The target is an RRM domain of human insulin-like growth factor 2 mRNA-binding protein 1: NKLYIGNLNESVTPADLEKVFAEHKISYSGQFLVKSGYAFVDCPDEHWAMKAIETFSGKVELQGKRLEIEHSVP

The starting binder is a nanobody (VHH): DVQLVESGGGLVHPGGSLRLSCAASGRTFSIARMGWFRQAPGKDREFVAAIRWSSDRTYYADSVQGRFTISRDNDKNSVYLQMNSLKPEDTAVYYCAAEPELGNRRDPKDYDYWGRGTQVTVSS

In silico complex, binder last:
């Protein structure tokens, strides 16, 4: 249950994403793998993956950009 | 080993519509996402729209949201860009692009395969 997180400001760090997930009480597994403008993270199960997408995608901003979250694997 | 061929460009007046097509061939099973980019004279190539190859998830640049629609037809290995309510500022060469792995969907550097482009001109 890996998530793709898009539309990130290039200055976003793993700590920034950890804070946002914690503030919205969304569980994740392991570490955020942050790249230029996007990131990946695992979820404990499908329930948390779907909850993250529903909670964040197109609704929550990080550093002035709305998060775009989807399943990494179709 | 993936080839992309655009078609459907042309001359149209403001407020008009055009439909662009992009036919993919070769190792199309390896494509994760298809996108449309455009480049006006003297400007950098900019993101227009993208669609996930394996789903119907779509994304648009703010400047075209609500006017353009990207779609795909997996049976024909093709993606389309329906462009409505065209404005002179939409004038550009439109490029079809593909990436084999998910990257920054808005960054042309993350797309490995490109078509040669099709000219769209919006003019009175």
């Amino acid at each position: 249950n890996k998530l793709y997180i898009g539309n990130l400001n290039e200055s976003v760090t793993p700590a920034d994403l950890e804070k946002v997930f914690a503030e919205h009480k969304i569980s994740y597994s392991g570490q955020f793998l942050v790249k230029s403008g996007y990131a990946f993270v695992d979820c404990p199960d499908e329930h948390w993956a779907m909850k993250a997408i529903e909670t964040f995608s197109g609704k929550v901003e990080l550093q002035g950009k709305r998060l775009e979250i989807e399943h990494s694997v179709p | 080993d993936v080839q992309l061929v655009e078609s459907g460009g042309g001359l149209v007046h403001p407020g008009g519509s055009l439909r662009l097509s992009c036919a993919a061939s070769g190792r199309t099973f390896s494509i994760a996402r298809m996108g449309w980019f455009r480049q006006a004279p003297g400007k950098d190539r900019e993101f227009v729209a993208a669609i996930r190859w394996s789903s119907d998830r779509t994304y648009y640049a703010d400047s075209v949201q609500g006017r353009f629609t990207i779609s795909r037809d997996n049976d024909k290995n093709s993606v389309y860009l329906q462009m409505n309510s065209l404005k002179p500022e939409d004038t550009a060469v439109y490029y079809c692009a593909a990436e084999p792995e998910l990257g920054n969907r808005r960054d042309p550097k993350d797309y490995d395969y490109w078509g040669r482009g099709t000219q769209v001109t919006v003019s009175s």

The site lies on target strands bearing the aromatic Tyr4, Tyr38 and Phe40 and the stretch Glu68, Ile69, Glu70, His71. Target loops add Asn7, Ser36, Gly37, Ser57, Ser72, Val73 and Pro74. The nanobody approaches mainly through CDR2 and CDR3. Numbering runs sequentially along each chain, with no antibody scheme, and residues below are the binder's unless marked as the target's.

Every structure and binding outcome here is computed, and none is measured. Each variant is built on the incumbent, the best design so far, and compared with it.

The first variant combines p.Tyr59Phe and p.Leu102Phe. Tyr59, in CDR2, rests against target Glu68 and hydrogen-bonds to target Glu70, while Leu102, in CDR3, lies against target Tyr4. This binder is predicted to bind more weakly than the starting design, and no reliable pose emerges. Phenylalanine lacks the hydroxyl for the hydrogen bond at 59 and adds bulk at 102, so either replacement could be responsible.

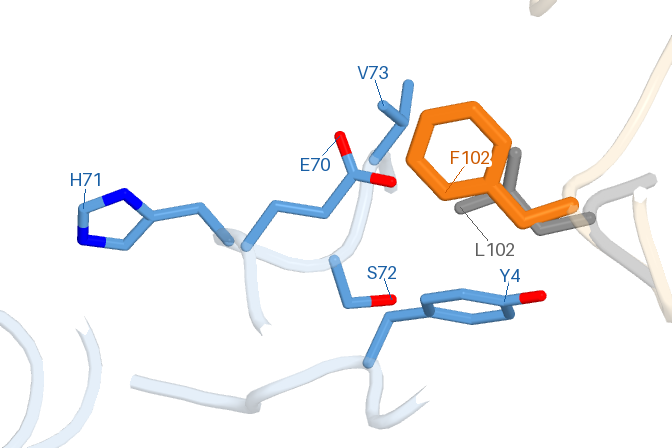
Close-up of p.Leu102Phe near target Tyr4, Glu70 and Ser72, with the old side chain in gray, the new one in orange and target residues in blue. Dashes in these pictures mark polar contacts in a single prediction; some don't hold up in repeat predictions, and the text doesn't count them.

Next come p.Arg52Lys and p.Tyr59Gln, both in CDR2. Arg52 forms a salt bridge with target Glu70, which is also Tyr59's hydrogen-bond partner, and donates hydrogen bonds to the backbone of target His71 and Ser72. The computed binding call is a large loss, and the placement is uncertain. Lysine keeps the charge but probably cannot span the same partners as arginine's branched guanidinium, though losing the tyrosine ring may matter as much.

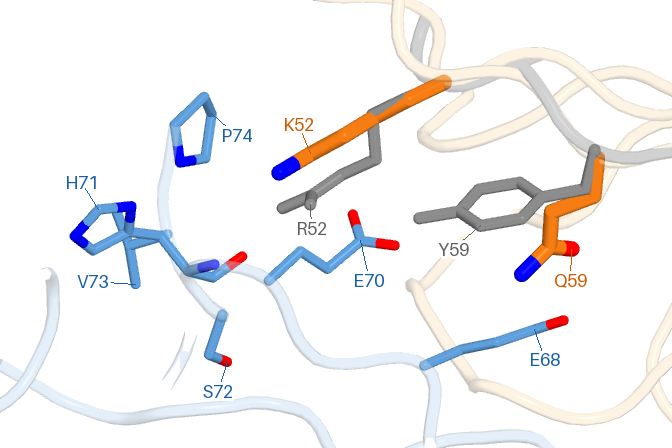
Close-up of p.Arg52Lys and p.Tyr59Gln, laid onto the earlier pose, with target Glu68, Glu70, His71 and Ser72.

The replacement p.Asn104Ser shortens a CDR3 residue that leans on target Tyr38. In the prediction, this variant underperforms the incumbent. Its pose is too doubtful to read, but serine may simply lack the reach of asparagine's amide.

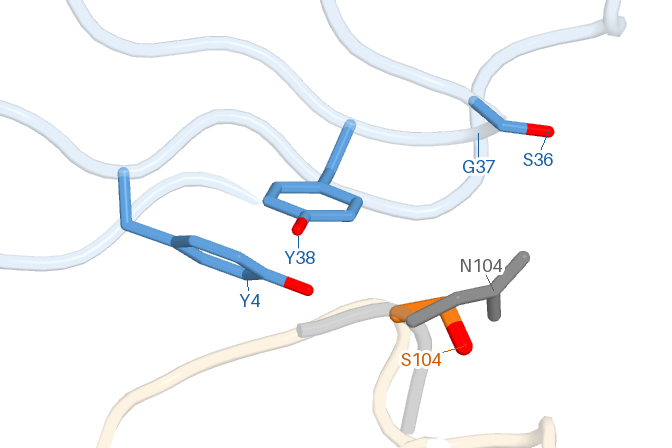
Close-up of p.Asn104Ser with target Ser36, Gly37 and Tyr38.

Farther along CDR3, p.Asp110Val changes a residue that only grazes target Tyr38. This binder is expected to bind far more weakly than the incumbent, with no dependable pose. So faint a contact does not explain the result. The aspartate may instead help hold the loop in shape, a job for which valine has neither charge nor hydrogen-bonding atoms in its side chain.

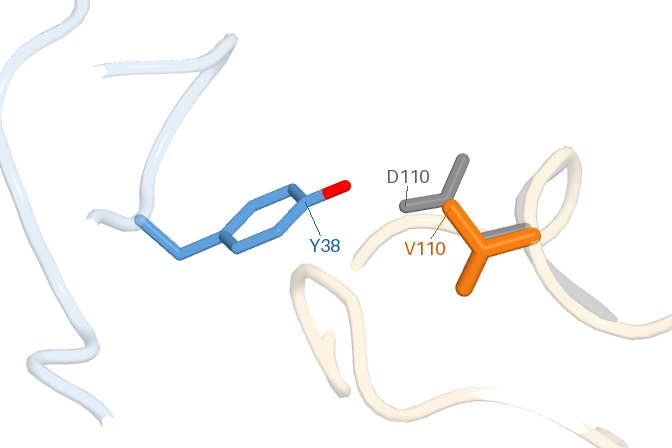
Close-up of p.Asp110Val, laid onto the earlier pose, with target Tyr38.

With p.Tyr59Glu, an acid replaces the ring that meets target Glu68 and Glu70. The predicted call is a large loss, and the model cannot settle on a complex. The likely reason is twofold: the ring and its hydrogen-bond donor are gone, and a negative charge would face two others.

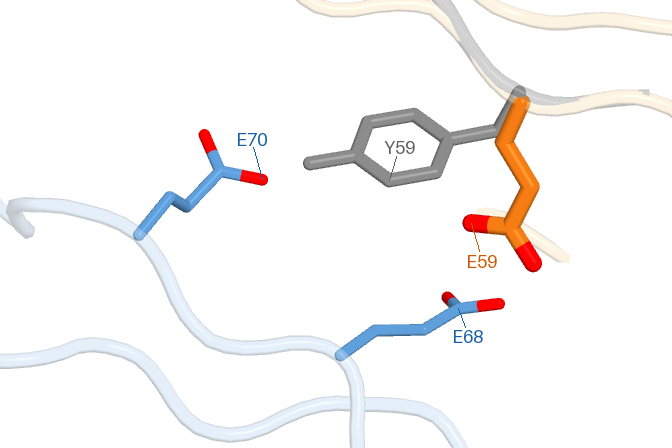
Close-up of p.Tyr59Glu, laid onto the earlier pose, with target Glu68 and Glu70.

The pair p.Arg33Phe and p.Arg57Ile exchanges two arginines for hydrophobic residues. Arg33, in CDR1, brushes target Tyr4 and Glu70, and Arg57, in CDR2, lies against that same glutamate. The variant's modelled binding roughly parallels the incumbent's, so the starting design stays. Both new side chains rest on target Glu70, Leu102 gains contact with target Phe40 and Ser72, and Arg105 with target Tyr4. Neither arginine made a salt bridge in the starting pose, and the added packing may offset whatever their charges supplied.

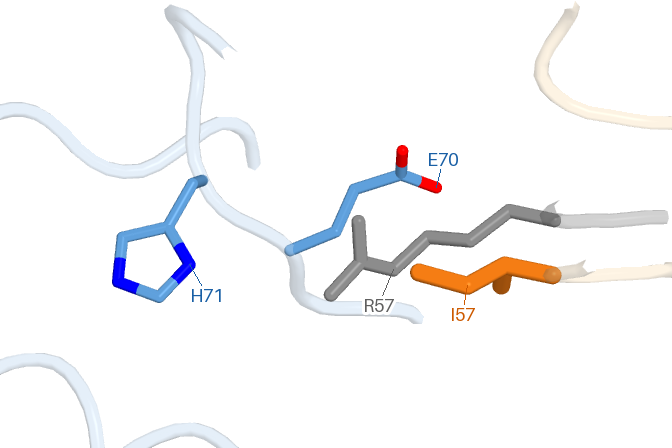
Close-up of p.Arg57Ile with target Glu70 and His71.

Another variant joins p.Arg52Asn to p.Asp110Ser, altering the arginine that holds target Glu70 and the neighboring backbone, and the aspartate at the edge of target Tyr38. It is predicted to bind much more weakly than the incumbent and yields no trustworthy pose. Short, neutral asparagine cannot make the salt bridge, but position 110 has already proved sensitive by itself, so the cause cannot be assigned.

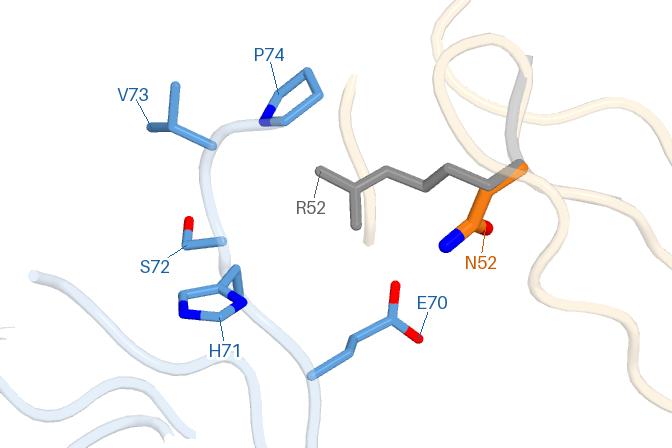
Close-up of p.Arg52Asn, laid onto the earlier pose, with target Glu70, His71 and Ser72.

The replacements p.Phe29Asp in CDR1 and p.Glu99Gln in CDR3 involve residues with no consistent target contact. The computed call is a gain, and this variant becomes the incumbent. Neither new residue engages the target either, although Leu102 now also reaches target Ser72. An indirect effect on loop shape is plausible, but the contacts do not show which replacement helps.

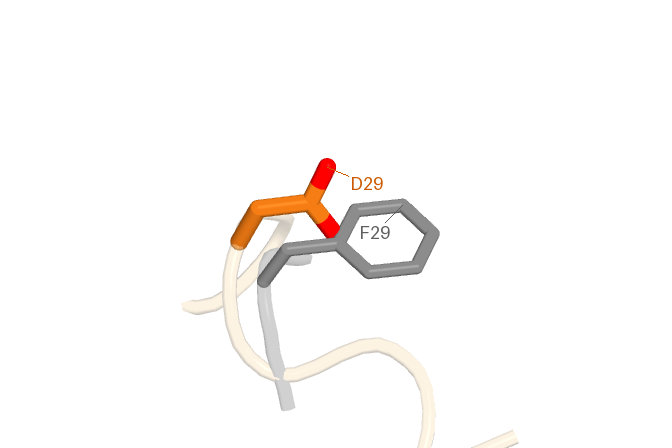
Close-up of p.Phe29Asp, with no target residue near enough to be drawn.

On this background, p.Arg105Glu reverses the charge of a CDR3 residue that lies against target Glu68 and forms salt bridges with both it and target Glu70. The variant's predicted binding underperforms the incumbent's. Glu105 hydrogen-bonds to target Tyr4 but sits close to the like charge of target Glu68. Arg57 picks up salt bridges to both glutamates and Arg33 settles against target Tyr4, while Tyr59 loses its packing on target Glu68. Repulsion probably contributes, and the result does not establish that position 105 needs a positive charge.

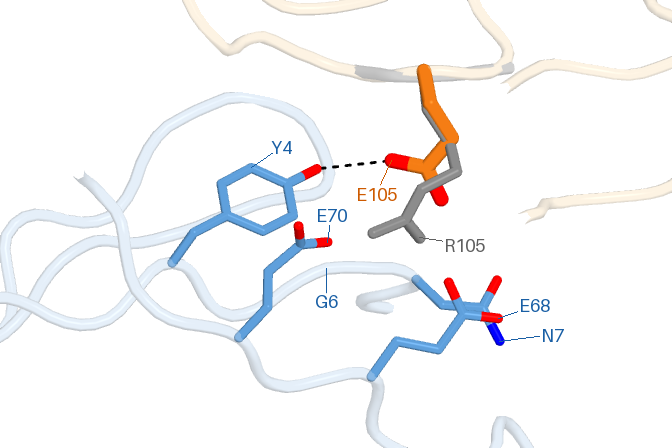
Close-up of p.Arg105Glu with target Tyr4, Glu68 and Glu70.

Two glutamates enter CDR3 with p.Leu102Glu and p.Asp110Glu. Leu102 nestles against target Tyr4 and Ser72, and Asp110 skims target Tyr38. This binder is modelled as binding far more weakly than the incumbent, without a credible pose. A carboxylate would be costly to bury beside an aromatic ring, and even lengthening the acid at 110 might disturb the loop. Their effects are not separated here.

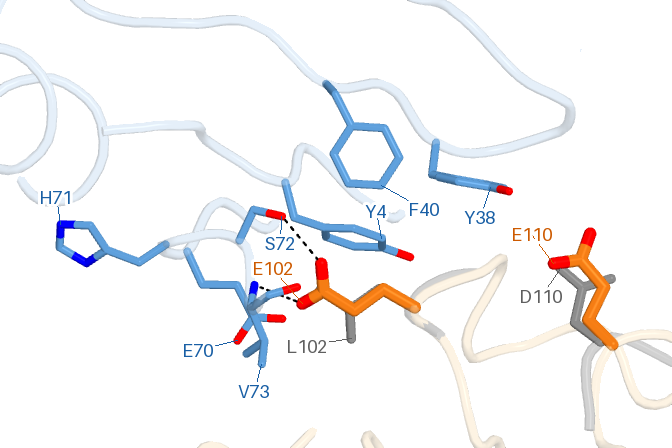
Close-up of p.Leu102Glu and p.Asp110Glu with target Tyr4, Tyr38, Phe40 and Ser72.

The replacement p.Asn104Ser returns on the current incumbent, where Asn104 both touches target Tyr38 and hydrogen-bonds to the backbone of target Ser36. The predicted call is a loss. This time the pose is readable: serine keeps the contact with the ring but drops the hydrogen bond. That supports the idea that the amide's reach matters.

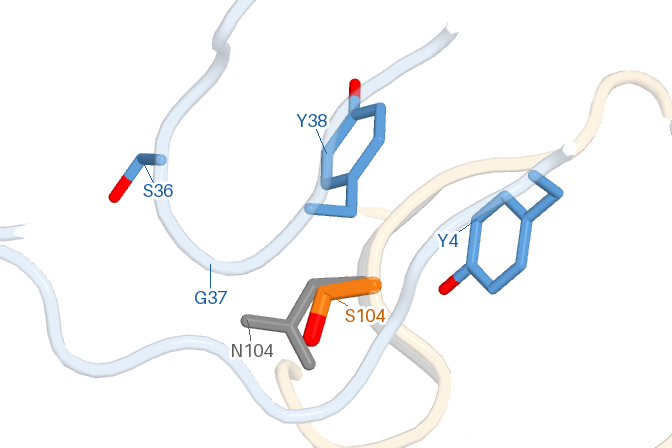
Close-up of p.Asn104Ser with target Ser36 and Tyr38.

Adjacent CDR3 residues change in p.Leu102Ile and p.Gly103Lys. Leu102 contacts target Tyr4 and Ser72, and the backbone of Gly103 hydrogen-bonds to that tyrosine. By prediction, the variant underperforms the incumbent. Lys103 preserves the backbone bond and adds packing on target Tyr38, whereas Ile102 keeps target Tyr4 but loses target Ser72. Isoleucine branches closer to the backbone than leucine and may fit less well, although lysine is not cleared.

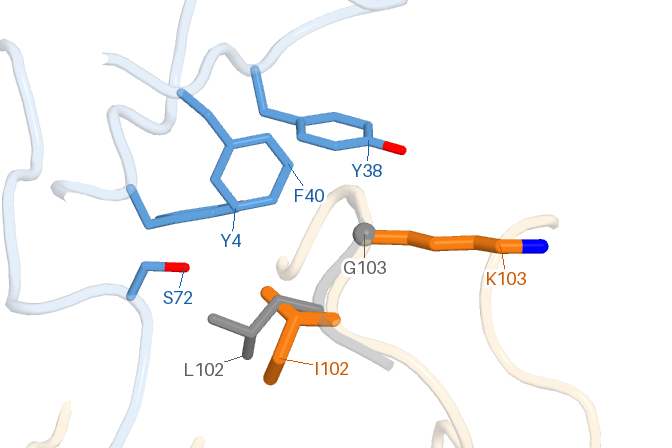
Close-up of p.Leu102Ile and p.Gly103Lys with target Tyr4, Tyr38 and Ser72.

The combination of p.Tyr59Trp and p.Arg106Phe alters two partners of target Glu68. Tyr59 rests on it while bonding to target Glu70, and Arg106, in CDR3, forms a salt bridge with it. This binder is expected to bind more weakly than the incumbent.

The pose shifts, leaving Trp59 scarcely in touch with target Glu68 and Phe106 without a steady partner. Ala32 now meets target Pro74, and salt bridges join Arg57 to target Glu68 and Glu101 to target Lys2. However, Arg33 loses a salt bridge to target Glu70, Arg52 its bond to the target Ser72 backbone, and Ser54 its contact with target Pro74. The new contacts apparently do not repay the loss of the original polar network.

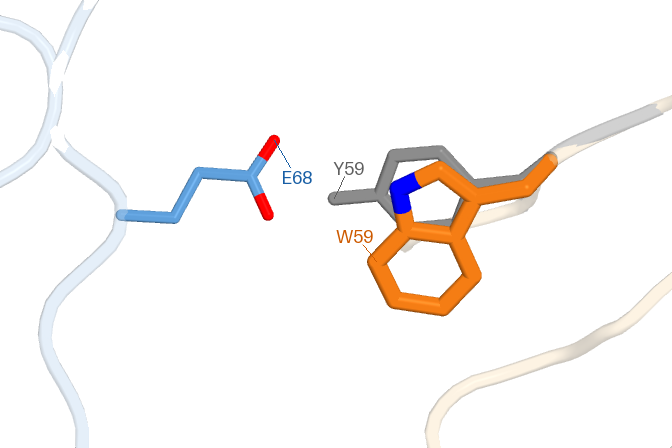
Close-up of p.Tyr59Trp with target Glu68, the old binder laid onto the new pose.

Now p.Asp56Gly accompanies p.Gly103Arg. Asp56, in CDR2, has no lasting target contact, and Gly103 offers its backbone hydrogen bond to target Tyr4. The computed call is a gain, and both replacements pass into the new incumbent. Arg103 retains the bond and lays its side chain on target Tyr38, while Gly56 stays out of contact. Arginine suits an aromatic face, but lysine made the same contacts in a losing variant. Removing an acid from a loop that approaches target glutamates could also be the cause.

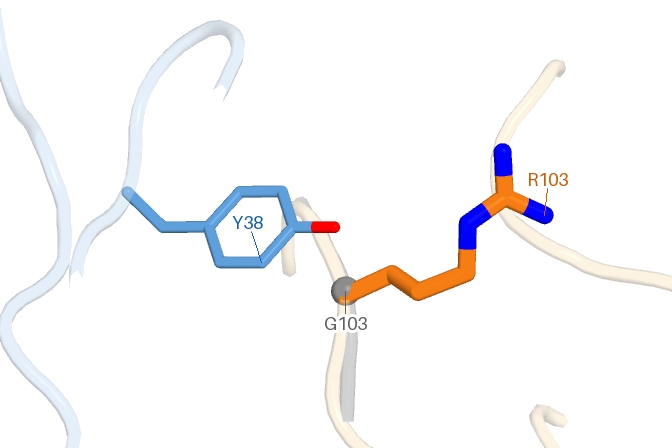
Close-up of p.Gly103Arg with target Tyr38.

The next variant pairs p.Arg57Lys with p.Leu102Ile. Arg57 now only brushes target Ile53, Ile69 and Glu70, while Leu102 still meets target Tyr4 and Ser72. Its predicted binding falls far short of the incumbent's. Lys57 keeps just a light touch on target Glu70, and Ile102 again loses target Ser72. The repetition casts suspicion on isoleucine, but it is never tested alone, and these small contact changes hardly explain so large a drop.

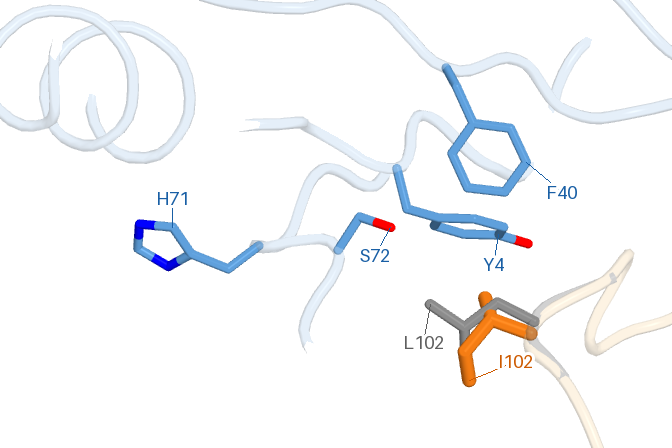
Close-up of p.Leu102Ile with target Tyr4, Phe40 and Ser72.

The single replacement p.Arg105Leu puts a hydrophobic side chain in place of the arginine that lies on target Glu68 and pairs with the charges of target Glu68 and Glu70. This binder is predicted to bind far more strongly than the incumbent and takes its place. Leu105 only grazes target Tyr4 and Glu68, but Arg33 gains a hydrogen bond to target Tyr4.

One reading is that Arg105 crowded a patch already served by other arginines, so its salt bridges were worth less than they appeared. Leucine would relieve that crowding without the repulsion that glutamate brought.

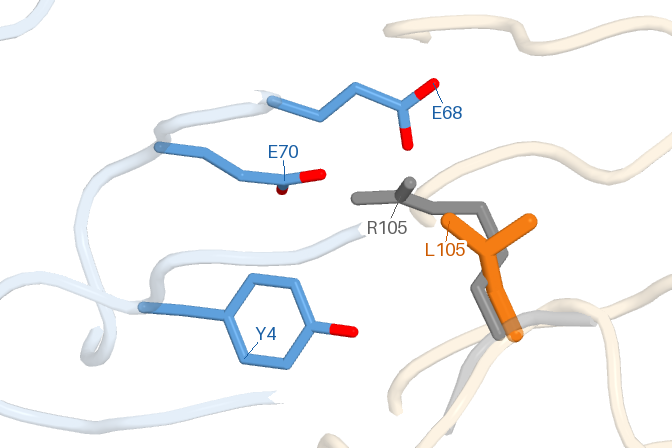
Close-up of p.Arg105Leu with target Tyr4, Glu68 and Glu70.

In CDR3, p.Arg103Gly restores the original glycine and p.Asp107Asn neutralizes a residue with no steady target contact. Arg103 has been bonding to target Tyr4 through its backbone and resting on target Tyr38. The modelled call is essentially no change, and the incumbent stays. Gly103 keeps the backbone bond and gives up the packing, while Asn107 remains uninvolved. Unless Asn107 compensates, the arginine side chain contributes little here, which hints that p.Asp56Gly mattered in the earlier gain.

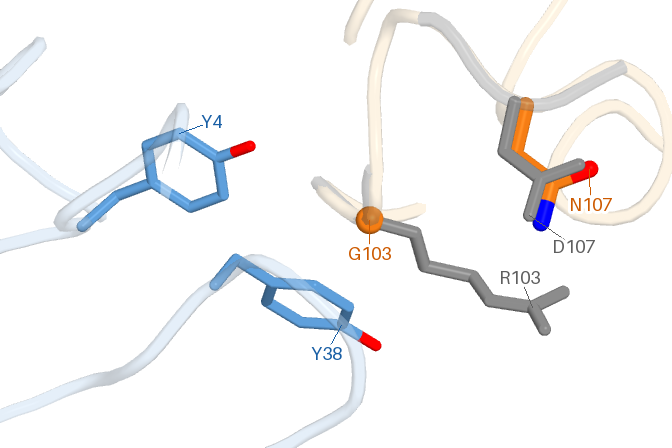
Close-up of p.Arg103Gly and p.Asp107Asn with target Tyr4 and Tyr38.

Within CDR2, p.Ser54Arg and p.Arg57Ser trade side chains. Ser54 sits against target Pro74, and Arg57 now hydrogen-bonds to target Ser57. The variant is predicted to underperform the incumbent. Arg54 still contacts the proline, but the binder's new Ser57 loses the hydrogen bond and merely skims target Glu70. The lost bond may matter, or arginine may be an awkward fit at 54, where it finds no charged partner.

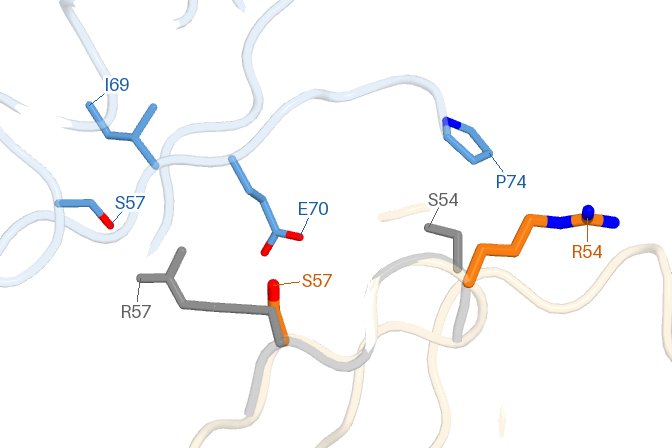
Close-up of p.Arg57Ser and p.Ser54Arg with target Ser57, Glu70 and Pro74.

The best design overall carries p.Phe29Asp, p.Asp56Gly, p.Glu99Gln, p.Gly103Arg and p.Arg105Leu. It is predicted to bind far better than the start, and its interface is modelled with confidence. Its sequence is: DVQLVESGGGLVHPGGSLRLSCAASGRTDSIARMGWFRQAPGKDREFVAAIRWSSGRTYYADSVQGRFTISRDNDKNSVYLQMNSLKPEDTAVYYCAAQPELRNLRDPKDYDYWGRGTQVTVSS

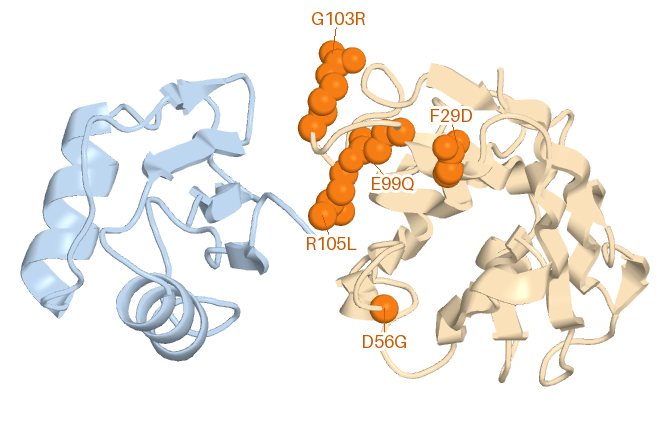
The whole final complex, with the target in pale blue, the binder in pale orange and the side chains that differ from the start as orange spheres.

The predictions favor a binder that meets the target's glutamates with well-placed donors. Arg52 pairs with target Glu70 and grips the adjoining backbone, Tyr59 supplies a ring and a hydroxyl, and Arg106 pairs with target Glu68, though both arginines were changed only alongside other residues. Arg33 links target Glu70 to target Tyr4 in the final model, but appeared replaceable earlier. At the rim, Ser54 meets target Pro74 and Arg57 reaches target Ser57.

Over the aromatic patch, the models favor leucine at 102, a backbone hydrogen bond from 103 with either glycine or arginine, and asparagine at 104 to reach the backbone of target Ser36. Aspartate at 110 is worth keeping despite its faint contact. The predictions argue against acids at 59 or 105, against shortening 104 and, less certainly, against reshaping 102. They also warn against adding positive charge wherever the target is acidic: at 105, they clearly favor neutral leucine over an arginine that makes salt bridges.